Student: Which surface of the target, a thioesterase from Mycobacterium ahvazicum, does this nanobody cover? These are the starting sequences.

Target: MNVVHYLDFGSDAADALVRRIGVDETYRAKRRLGLFTAEHHLRYYSELIKDDTVDVYARVLQRSAKVVHLMSFTVDRHRQRLSGTLEIVLVHVDLVRRRPEAIPADIAAGLDEHIGSSSRLGWVAPICGAMGVRP

Nanobody: QVQLQESGGGLVQAGGSLRLSCVASGRSFSLRRFVWFRQAPGKERKFVAAIFRSRASYAESVKGRFTISRDNAKNTVHLQMNSLKPEDTAVYYCHSYSNGEPGDYWGKGTQVTVSS

A model of the two together, with the target as the first chain:
């Protein structure tokens, strides 16, 4: 499997997560706010064979007032092992002013709920150490 | 800069089908998100369907009847609309954006009218 498929899987899972929290096409069109991808970091742990079945998960690692730090995990379903991770930094932006904008309270509450769920999993996300949120 | 042009609208009887197309000009087609919105007279613009890479999503009111697809070779997004109902009557707009580039783009819309 090539790098483009890992990016596709990881990006799709992260997109599904933020849409579930409320950052979707209606949010963008009506509130004129959105998430802008600032950084990606991809790690490979094992090779997938073409047509292998995978499960892809996404988690919110942390956030600031304007930034979301996510990770998605591609898992080989048959072998039950991690195949790759995509670490993602998203910046919340005002689409009219084209600058960072604070995450509204309803979206922030959804992100914080997901951060709480992720922290109870009993393991540490394999972050690169060079990206994330800043106070 | 991206330009979007919709086509394929028209008048159709209830139960019929239409296929809308949105032709995109400009770079980065394969990296962009594409969304169909619709706006009925006197109402707010509403989400219909979206596609990003291999993932499609649908408004509940159209799920099972509409299919969004993309042809990267022709820089075109399609909306196949089956089992059309009078409440599907609206102007349909193609919308495109990217989380990695600035710019939200809208087409001028194509009219779909479903008669009972």
């Amino acid at each position: 499997m090539n790098v483009v498929h890992y990016l596709d899987f990881g990006s799709d899972a992260a997109d599904a997560l933020v849409r579930r929290i409320g950052v979707d096409e209606t949010y963008r069109a009506k509130r004129r706010l959105g998430l802008f991808t600032a950084e990606h970091h991809l790690r490979y742990y094992s090779e997938l064979i073409k047509d292998d079945t995978v499960d892809v998960y996404a988690r919110v690692l942390q956030r600031s007032a304007k930034v979301v730090h996510l990770m998605s995990f591609t898992v080989d379903r048959h072998r039950q092992r991690l195949s790759g991770t995509l670490e993602i930094v998203l910046v919340h932006v005002d689409l009219v002013r084209r600058r960072p904008e604070a995450i509204p309270a309803d979206i922030a509450a959804g992100l914080d709920e997901h951060i709480g769920s992720s922290s109870r999993l009993g393991w540490v996300a394999p972050i690169c150490g060079a990206m994330g949120v800043r106070p | 800069q991206v330009q979007l042009q919709e086509s394929g609208g028209g008048l159709v009887q209830a139960g019929g089908s239409l296929r809308l197309s949105c032709v995109a000009s400009g770079r980065s087609f394969s990296l962009r998100r594409f969304v169909w919105f619709r706006q009925a007279p006197g109402k707010e613009r509403k989400f219909v369907a979206a596609i990003f890479r291999s993932r499609a999503s649908y408004a509940e009111s159209v799920k099972g009847r509409f299919t969004i697809s993309r042809d990267n070779a022709k820089n075109t997004v399609h909306l196949q609309m089956n089992s059309l109902k009078p409440e599907d009557t609206a102007v349909y707009y193609c919308h495109s954006y990217s989380n990695g580039e600035p710019g939200d783009y809208w087409g001028k819309g194509t009219q779909v009218t479903v008669s009972s």

Tutor: It covers charged helices, bearing Asp15, Arg19, Glu25 and Arg28, and neighbouring strands, bearing Phe36, Thr37 and Arg98. Numbering runs sequentially along each chain, without an antibody scheme. All structures and binding outcomes here are computed, not measured.

Student: Each trial alters the parent, the best nanobody so far. What does S54H do? Ser54 in CDR2 only grazes the target's Asp12.

Tutor: The modelled interaction is about as strong as before, so the parent stays. Histidine finds no lasting partner, suggesting this position contributes little.

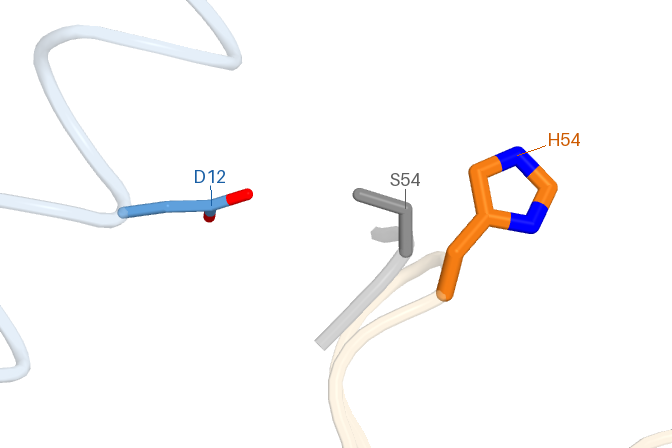
S54H beside target Asp12, with the old side chain gray, the new one orange and target residues blue. In every panel, a dashed line is a polar contact in that particular model; only those that persist from model to model count as bonds in the text.

Student: What about V35Y with G100M? Val35 in CDR1 rests against the target's Glu25, while Gly100 in CDR3 has no regular partner.

Tutor: The pair is predicted to destabilize the complex severely and is dropped. No reliable binding arrangement emerges. Tyrosine may be too large for valine's space, but either swap could be responsible.

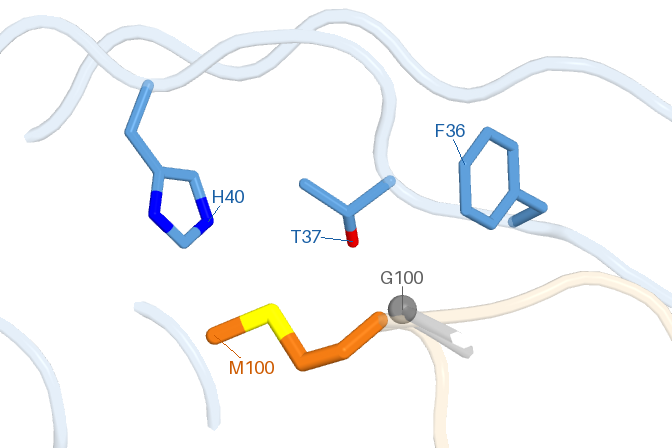
G100M near target Phe36, Thr37 and His40.

Student: And G100Y alone, at that same unengaged glycine?

Tutor: That is expected to enhance affinity, and it becomes the parent. Tyr100 lies against the target's Thr37 and His40, probably covering surface that glycine cannot reach. The nanobody's Tyr97 also gains contact and a hydrogen bond with target Glu25.

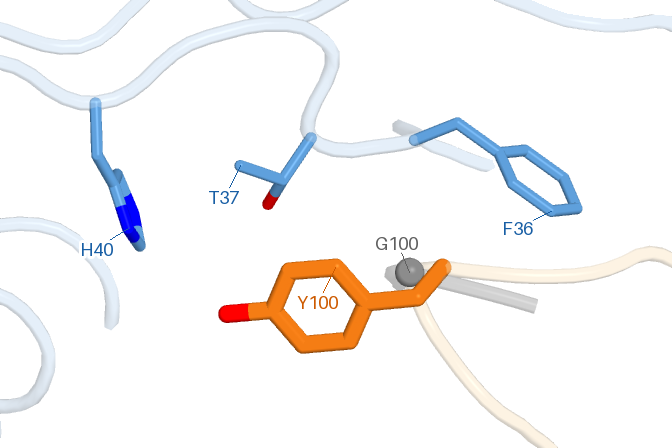
G100Y with target Phe36, Thr37 and His40.

Student: Next is Y100L with G103Y. Tyr100 covers the target's Thr37 and His40, and Gly103, also in CDR3, skims its Arg98.

Tutor: The modelled interaction gets much weaker, so neither is kept. Tyr103 touches and hydrogen-bonds to Arg98, but Leu100 merely brushes target Phe36. Losing the ring at 100 may be costly, as may losing glycine's flexibility at 103.

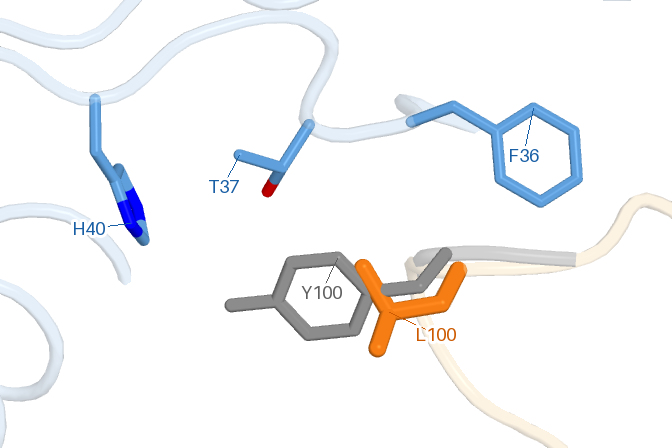
Y100L with target Phe36, Thr37 and His40.

Student: How about L31E with P102M? Leu31 in CDR1 has no consistent contact, and Pro102 in CDR3 just reaches the target's Phe36 and Arg98.

Tutor: Together they are predicted to stabilize the complex, and both carry forward. Met102 settles against target Phe36, Val93 and Arg98, while Glu31 stays unengaged. A longer hydrophobic side chain filling that patch is the likelier explanation, though neither swap is tested alone.

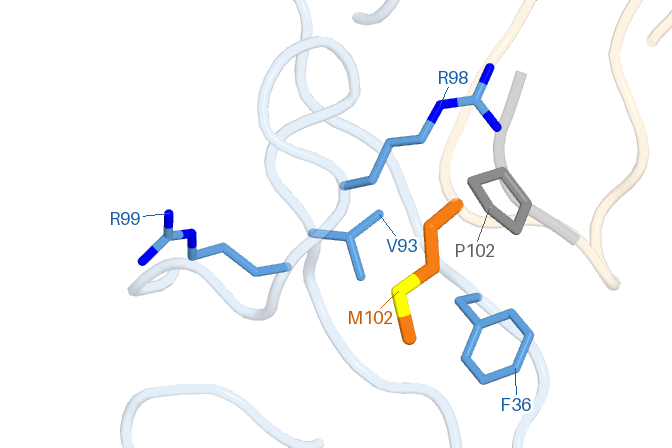
P102M with target Phe36, Val93, Arg98 and Arg99.

Student: Then comes M102P with G103E. Met102 occupies that patch, and Gly103 lightly touches the target's Arg28, Leu95 and Arg98.

Tutor: These are expected to reduce affinity sharply, and the parent stands. Glu103 forms a salt bridge with Arg98, but Pro102 meets only Leu95 and Arg98, giving up Phe36 and Val93. The new charge pair apparently cannot make up for the lost packing, the lost glycine, or both.

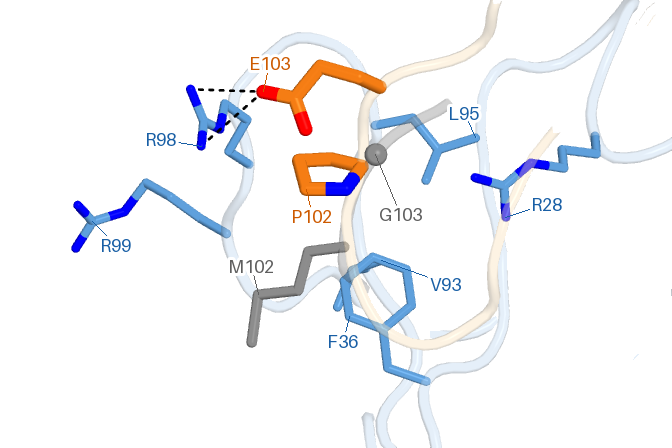
M102P and G103E with target Phe36, Val93, Leu95 and Arg98.

Student: What happens with Y97D? Tyr97 in CDR3 hydrogen-bonds to the target's Arg19 and Glu25 and leans on Glu25 and Arg28.

Tutor: The modelled interaction weakens, and the swap is discarded. Asp97 makes a salt bridge with Arg28 but loses the hydrogen bonds and packing. It is probably too short to span these helical residues, and it brings negative charge near Glu25.

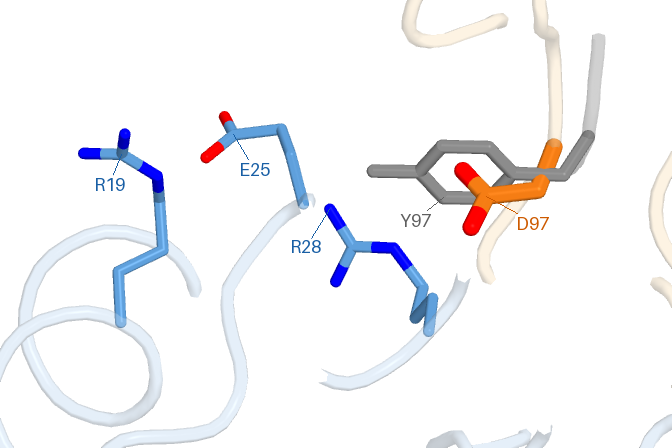
Y97D with target Arg19, Glu25 and Arg28.

Student: Suppose Y97D comes with N99G? Tyr97 has those same contacts, and Asn99 in CDR3 pairs backbone to backbone with the target's Thr37.

Tutor: This too is predicted to destabilize the complex and is not kept. Asp97 again pairs with Arg28, and Gly99 preserves the backbone bonding. Since Y97D alone fares similarly, it likely accounts for the loss.

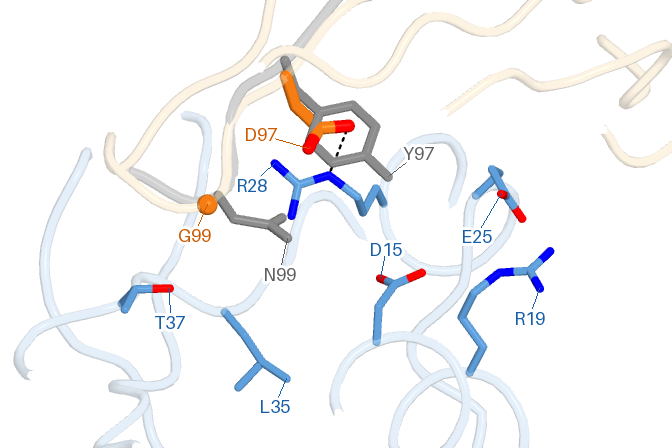
N99G and Y97D with target Arg19, Glu25, Arg28 and Thr37.

Student: And N99D with M102W? Asn99 bonds to the target's Thr37, and Met102 contacts its Phe36, Val93 and Arg98.

Tutor: The modelled interaction gets stronger, making this the new parent. Asp99 retains the backbone pairing, while Trp102 keeps methionine's partners and adds target Leu95 and Arg99. Its broad ring plausibly suits both hydrophobic side chains and arginine's flat, charged group, although Asp99 may share the credit. Nanobody Tyr100 loses its contact with target His40.

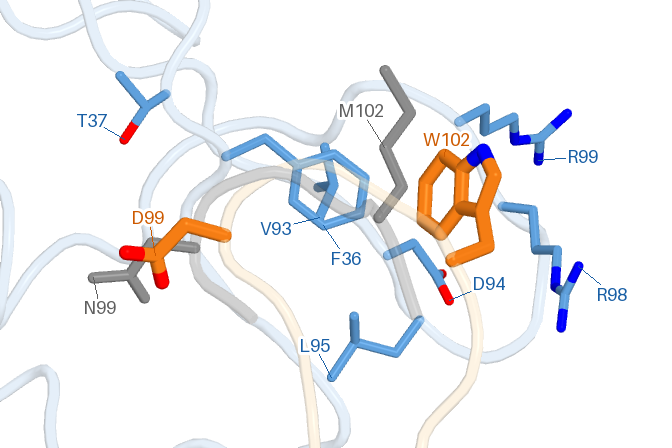
M102W and N99D with target Phe36, Thr37, Val93, Leu95, Arg98 and Arg99.

Student: What of V35R with Y100S? Val35 sits against the target's Glu25, and Tyr100 against its Thr37.

Tutor: They are expected to reduce affinity greatly, so both are dropped. The prediction settles on no trustworthy arrangement. Arginine might seem a match for Glu25, but like tyrosine it may overcrowd position 35. Removing the ring at 100 could also be to blame.

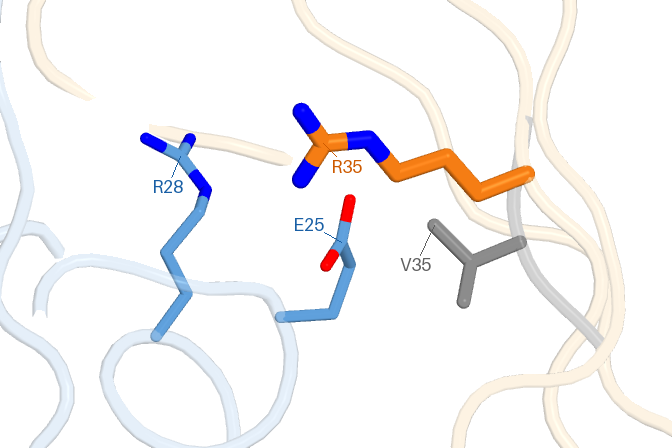
V35R near target Glu25 and Arg28.

Student: Now R55W with E101V. Arg55 in CDR2 touches the target's Asp12 and forms a salt bridge with Asp15, close to positively charged Arg19. Glu101 in CDR3 grazes target Phe36.

Tutor: Predicted affinity is essentially unchanged, and the parent remains. Trp55 lies against Arg19, and Val101 still only grazes Phe36. New packing and relief from repulsion may offset the lost salt bridge.

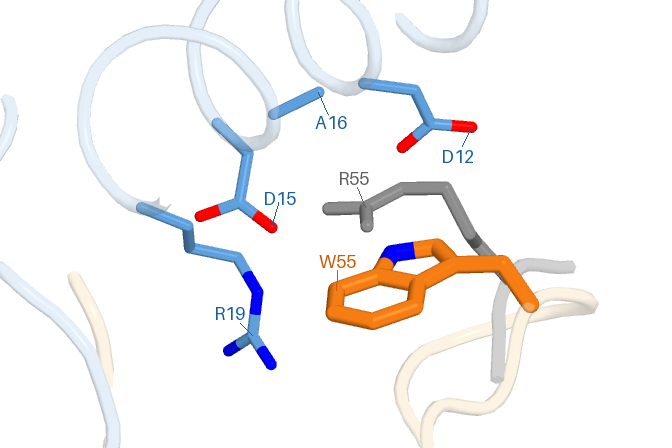
R55W with target Asp12, Asp15 and Arg19.

Student: How do D99F and Y100R fare? Asp99 pairs with the backbone of the target's Thr37, and Tyr100 rests on that residue.

Tutor: They are predicted to destabilize the complex and are left behind. Phe99 keeps the backbone bond and adds contact with target Leu35, but Arg100 hardly reaches Phe36 or Thr37. Nanobody Trp102 also loses target Arg99. Tyrosine may simply fit this strand better, though the two swaps cannot be separated.

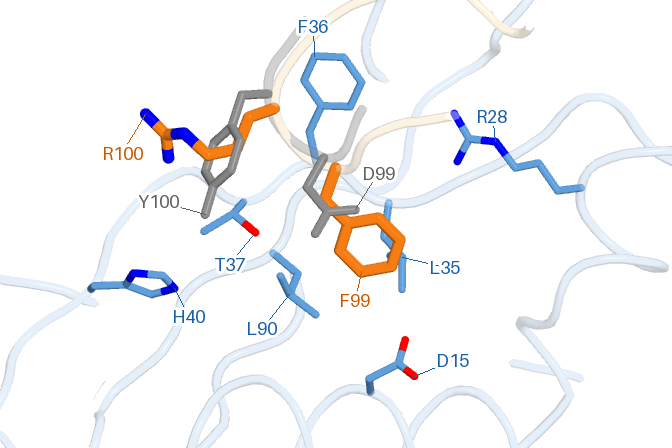
D99F and Y100R with target Leu35, Phe36 and Thr37.

Student: What about F52L? Phe52 in CDR2 has no persistent contact with the target.

Tutor: The modelled interaction holds about level, so the parent is retained. Leucine finds no partner either, which probably explains why the ring is dispensable.

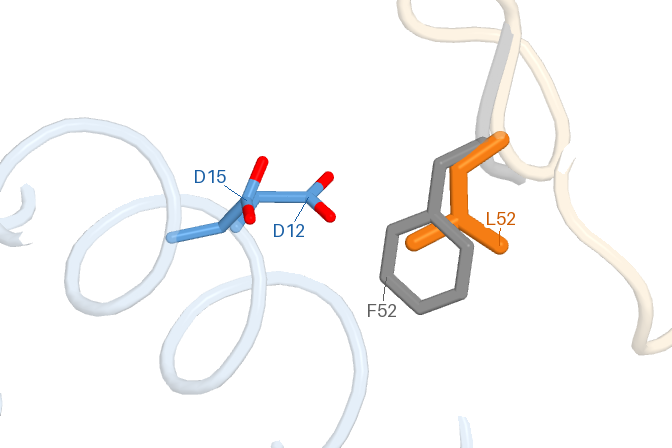
F52L near target Asp12 and Asp15.

Student: And R33N? Arg33 in CDR1 forms a salt bridge with the target's Asp15, while sitting near the like charge of its Arg19.

Tutor: This single swap is expected to reduce affinity substantially, and it is not adopted. Asn33 loses touch with the target, and the salt bridge from nanobody Asp104 to target Arg28 goes too. Arginine's reach and charge seem to be worth more than any repulsion from Arg19.

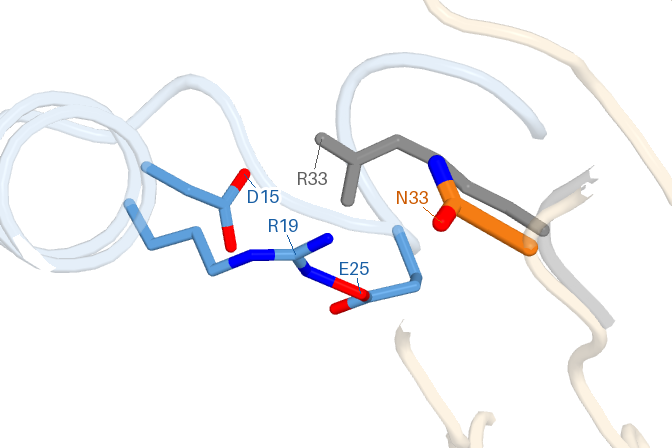
R33N with target Asp15, Arg19 and Glu25.

Student: What follows from Y97G with D99Y? Tyr97 hydrogen-bonds to the target's Glu25 and leans on it and Arg28. Asp99 makes the backbone bond to target Thr37.

Tutor: The modelled interaction gets weaker, and the parent stays. Tyr99 keeps the backbone bond, touches target Leu35 and hydrogen-bonds to Asp15, but Gly97 scarcely contacts Arg28. Given the Y97D result, losing the ring at 97 is the likely cost.

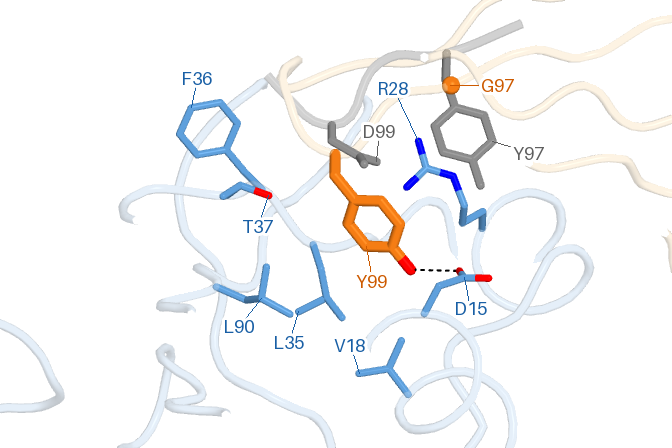
D99Y and Y97G with target Asp15, Arg28, Leu35 and Thr37.

Student: Consider R33W with D99T. Arg33 has its salt bridge to the target's Asp15, and Asp99 its backbone bond to Thr37.

Tutor: The combination is predicted to destabilize the complex, so it is set aside. Thr99 adds hydrogen bonding to Thr37, and Trp33 rests against target Arg19, but the Asp15 bridge is gone. That packing may soften the loss compared with asparagine, though Thr99 could also help.

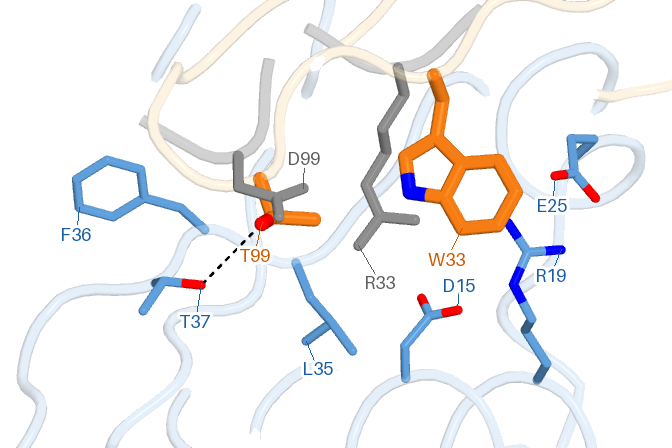
D99T and R33W with target Asp15, Arg19 and Thr37.

Student: And R55S with S98A? Arg55 contacts the target's Asp12 and Asp15, and Ser98 in CDR3 brushes its Arg28 and Phe36.

Tutor: These are expected to reduce affinity, and neither is kept. Ser55 makes no lasting contact, Ala98 just skims Arg28, and nanobody Tyr100 slips off target Thr37. As tryptophan was tolerated at 55, reach may matter there more than charge, but S98A could contribute to the loss.

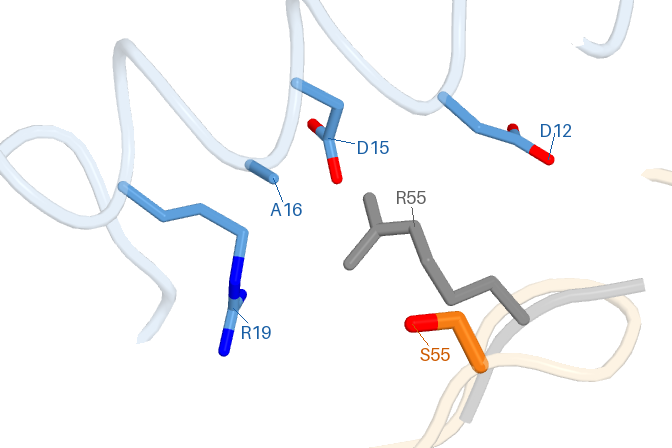
R55S with target Asp12, Asp15 and Arg19.

Student: Which design comes out best overall?

Tutor: The one from the N99D and M102W trial. It differs from the start by L31E, N99D, G100Y and P102W, and its modelled interaction is much stronger, with a confidently predicted interface.

Final nanobody: QVQLQESGGGLVQAGGSLRLSCVASGRSFSERRFVWFRQAPGKERKFVAAIFRSRASYAESVKGRFTISRDNAKNTVHLQMNSLKPEDTAVYYCHSYSDYEWGDYWGKGTQVTVSS

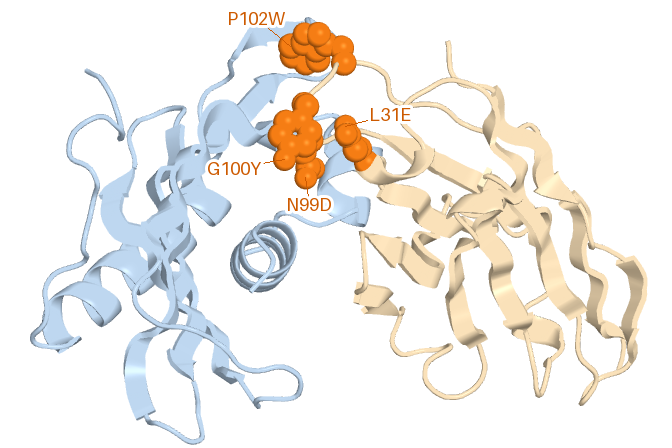
The whole final complex, with the target pale blue, the nanobody pale orange and side chains that differ from the start as orange spheres.

Student: So what does this target want from a binder?

Tutor: The predictions favor large aromatic side chains in CDR3: Tyr97 across the target's Glu25 and Arg28, Tyr100 on its Thr37, and Trp102 in the patch formed by Phe36, Val93, Leu95, Arg98 and Arg99. Nanobody position 99 pairs with Thr37 through its backbone, a bond that survives every side chain tried.

On the helices, they favor nanobody Arg33 for its salt bridge to target Asp15, and perhaps a long side chain at 55. The framework's Phe37, Phe47 and Trp106 also rest on the target's Glu25 or Ala29, though no trial tests them. Swaps at nanobody positions 52 and 54 make little difference.

The predictions argue against trading the CDR3 rings' packing for an isolated salt bridge. They also suggest keeping the nanobody's Val35 and Gly103 small, although the evidence for both comes only from paired swaps.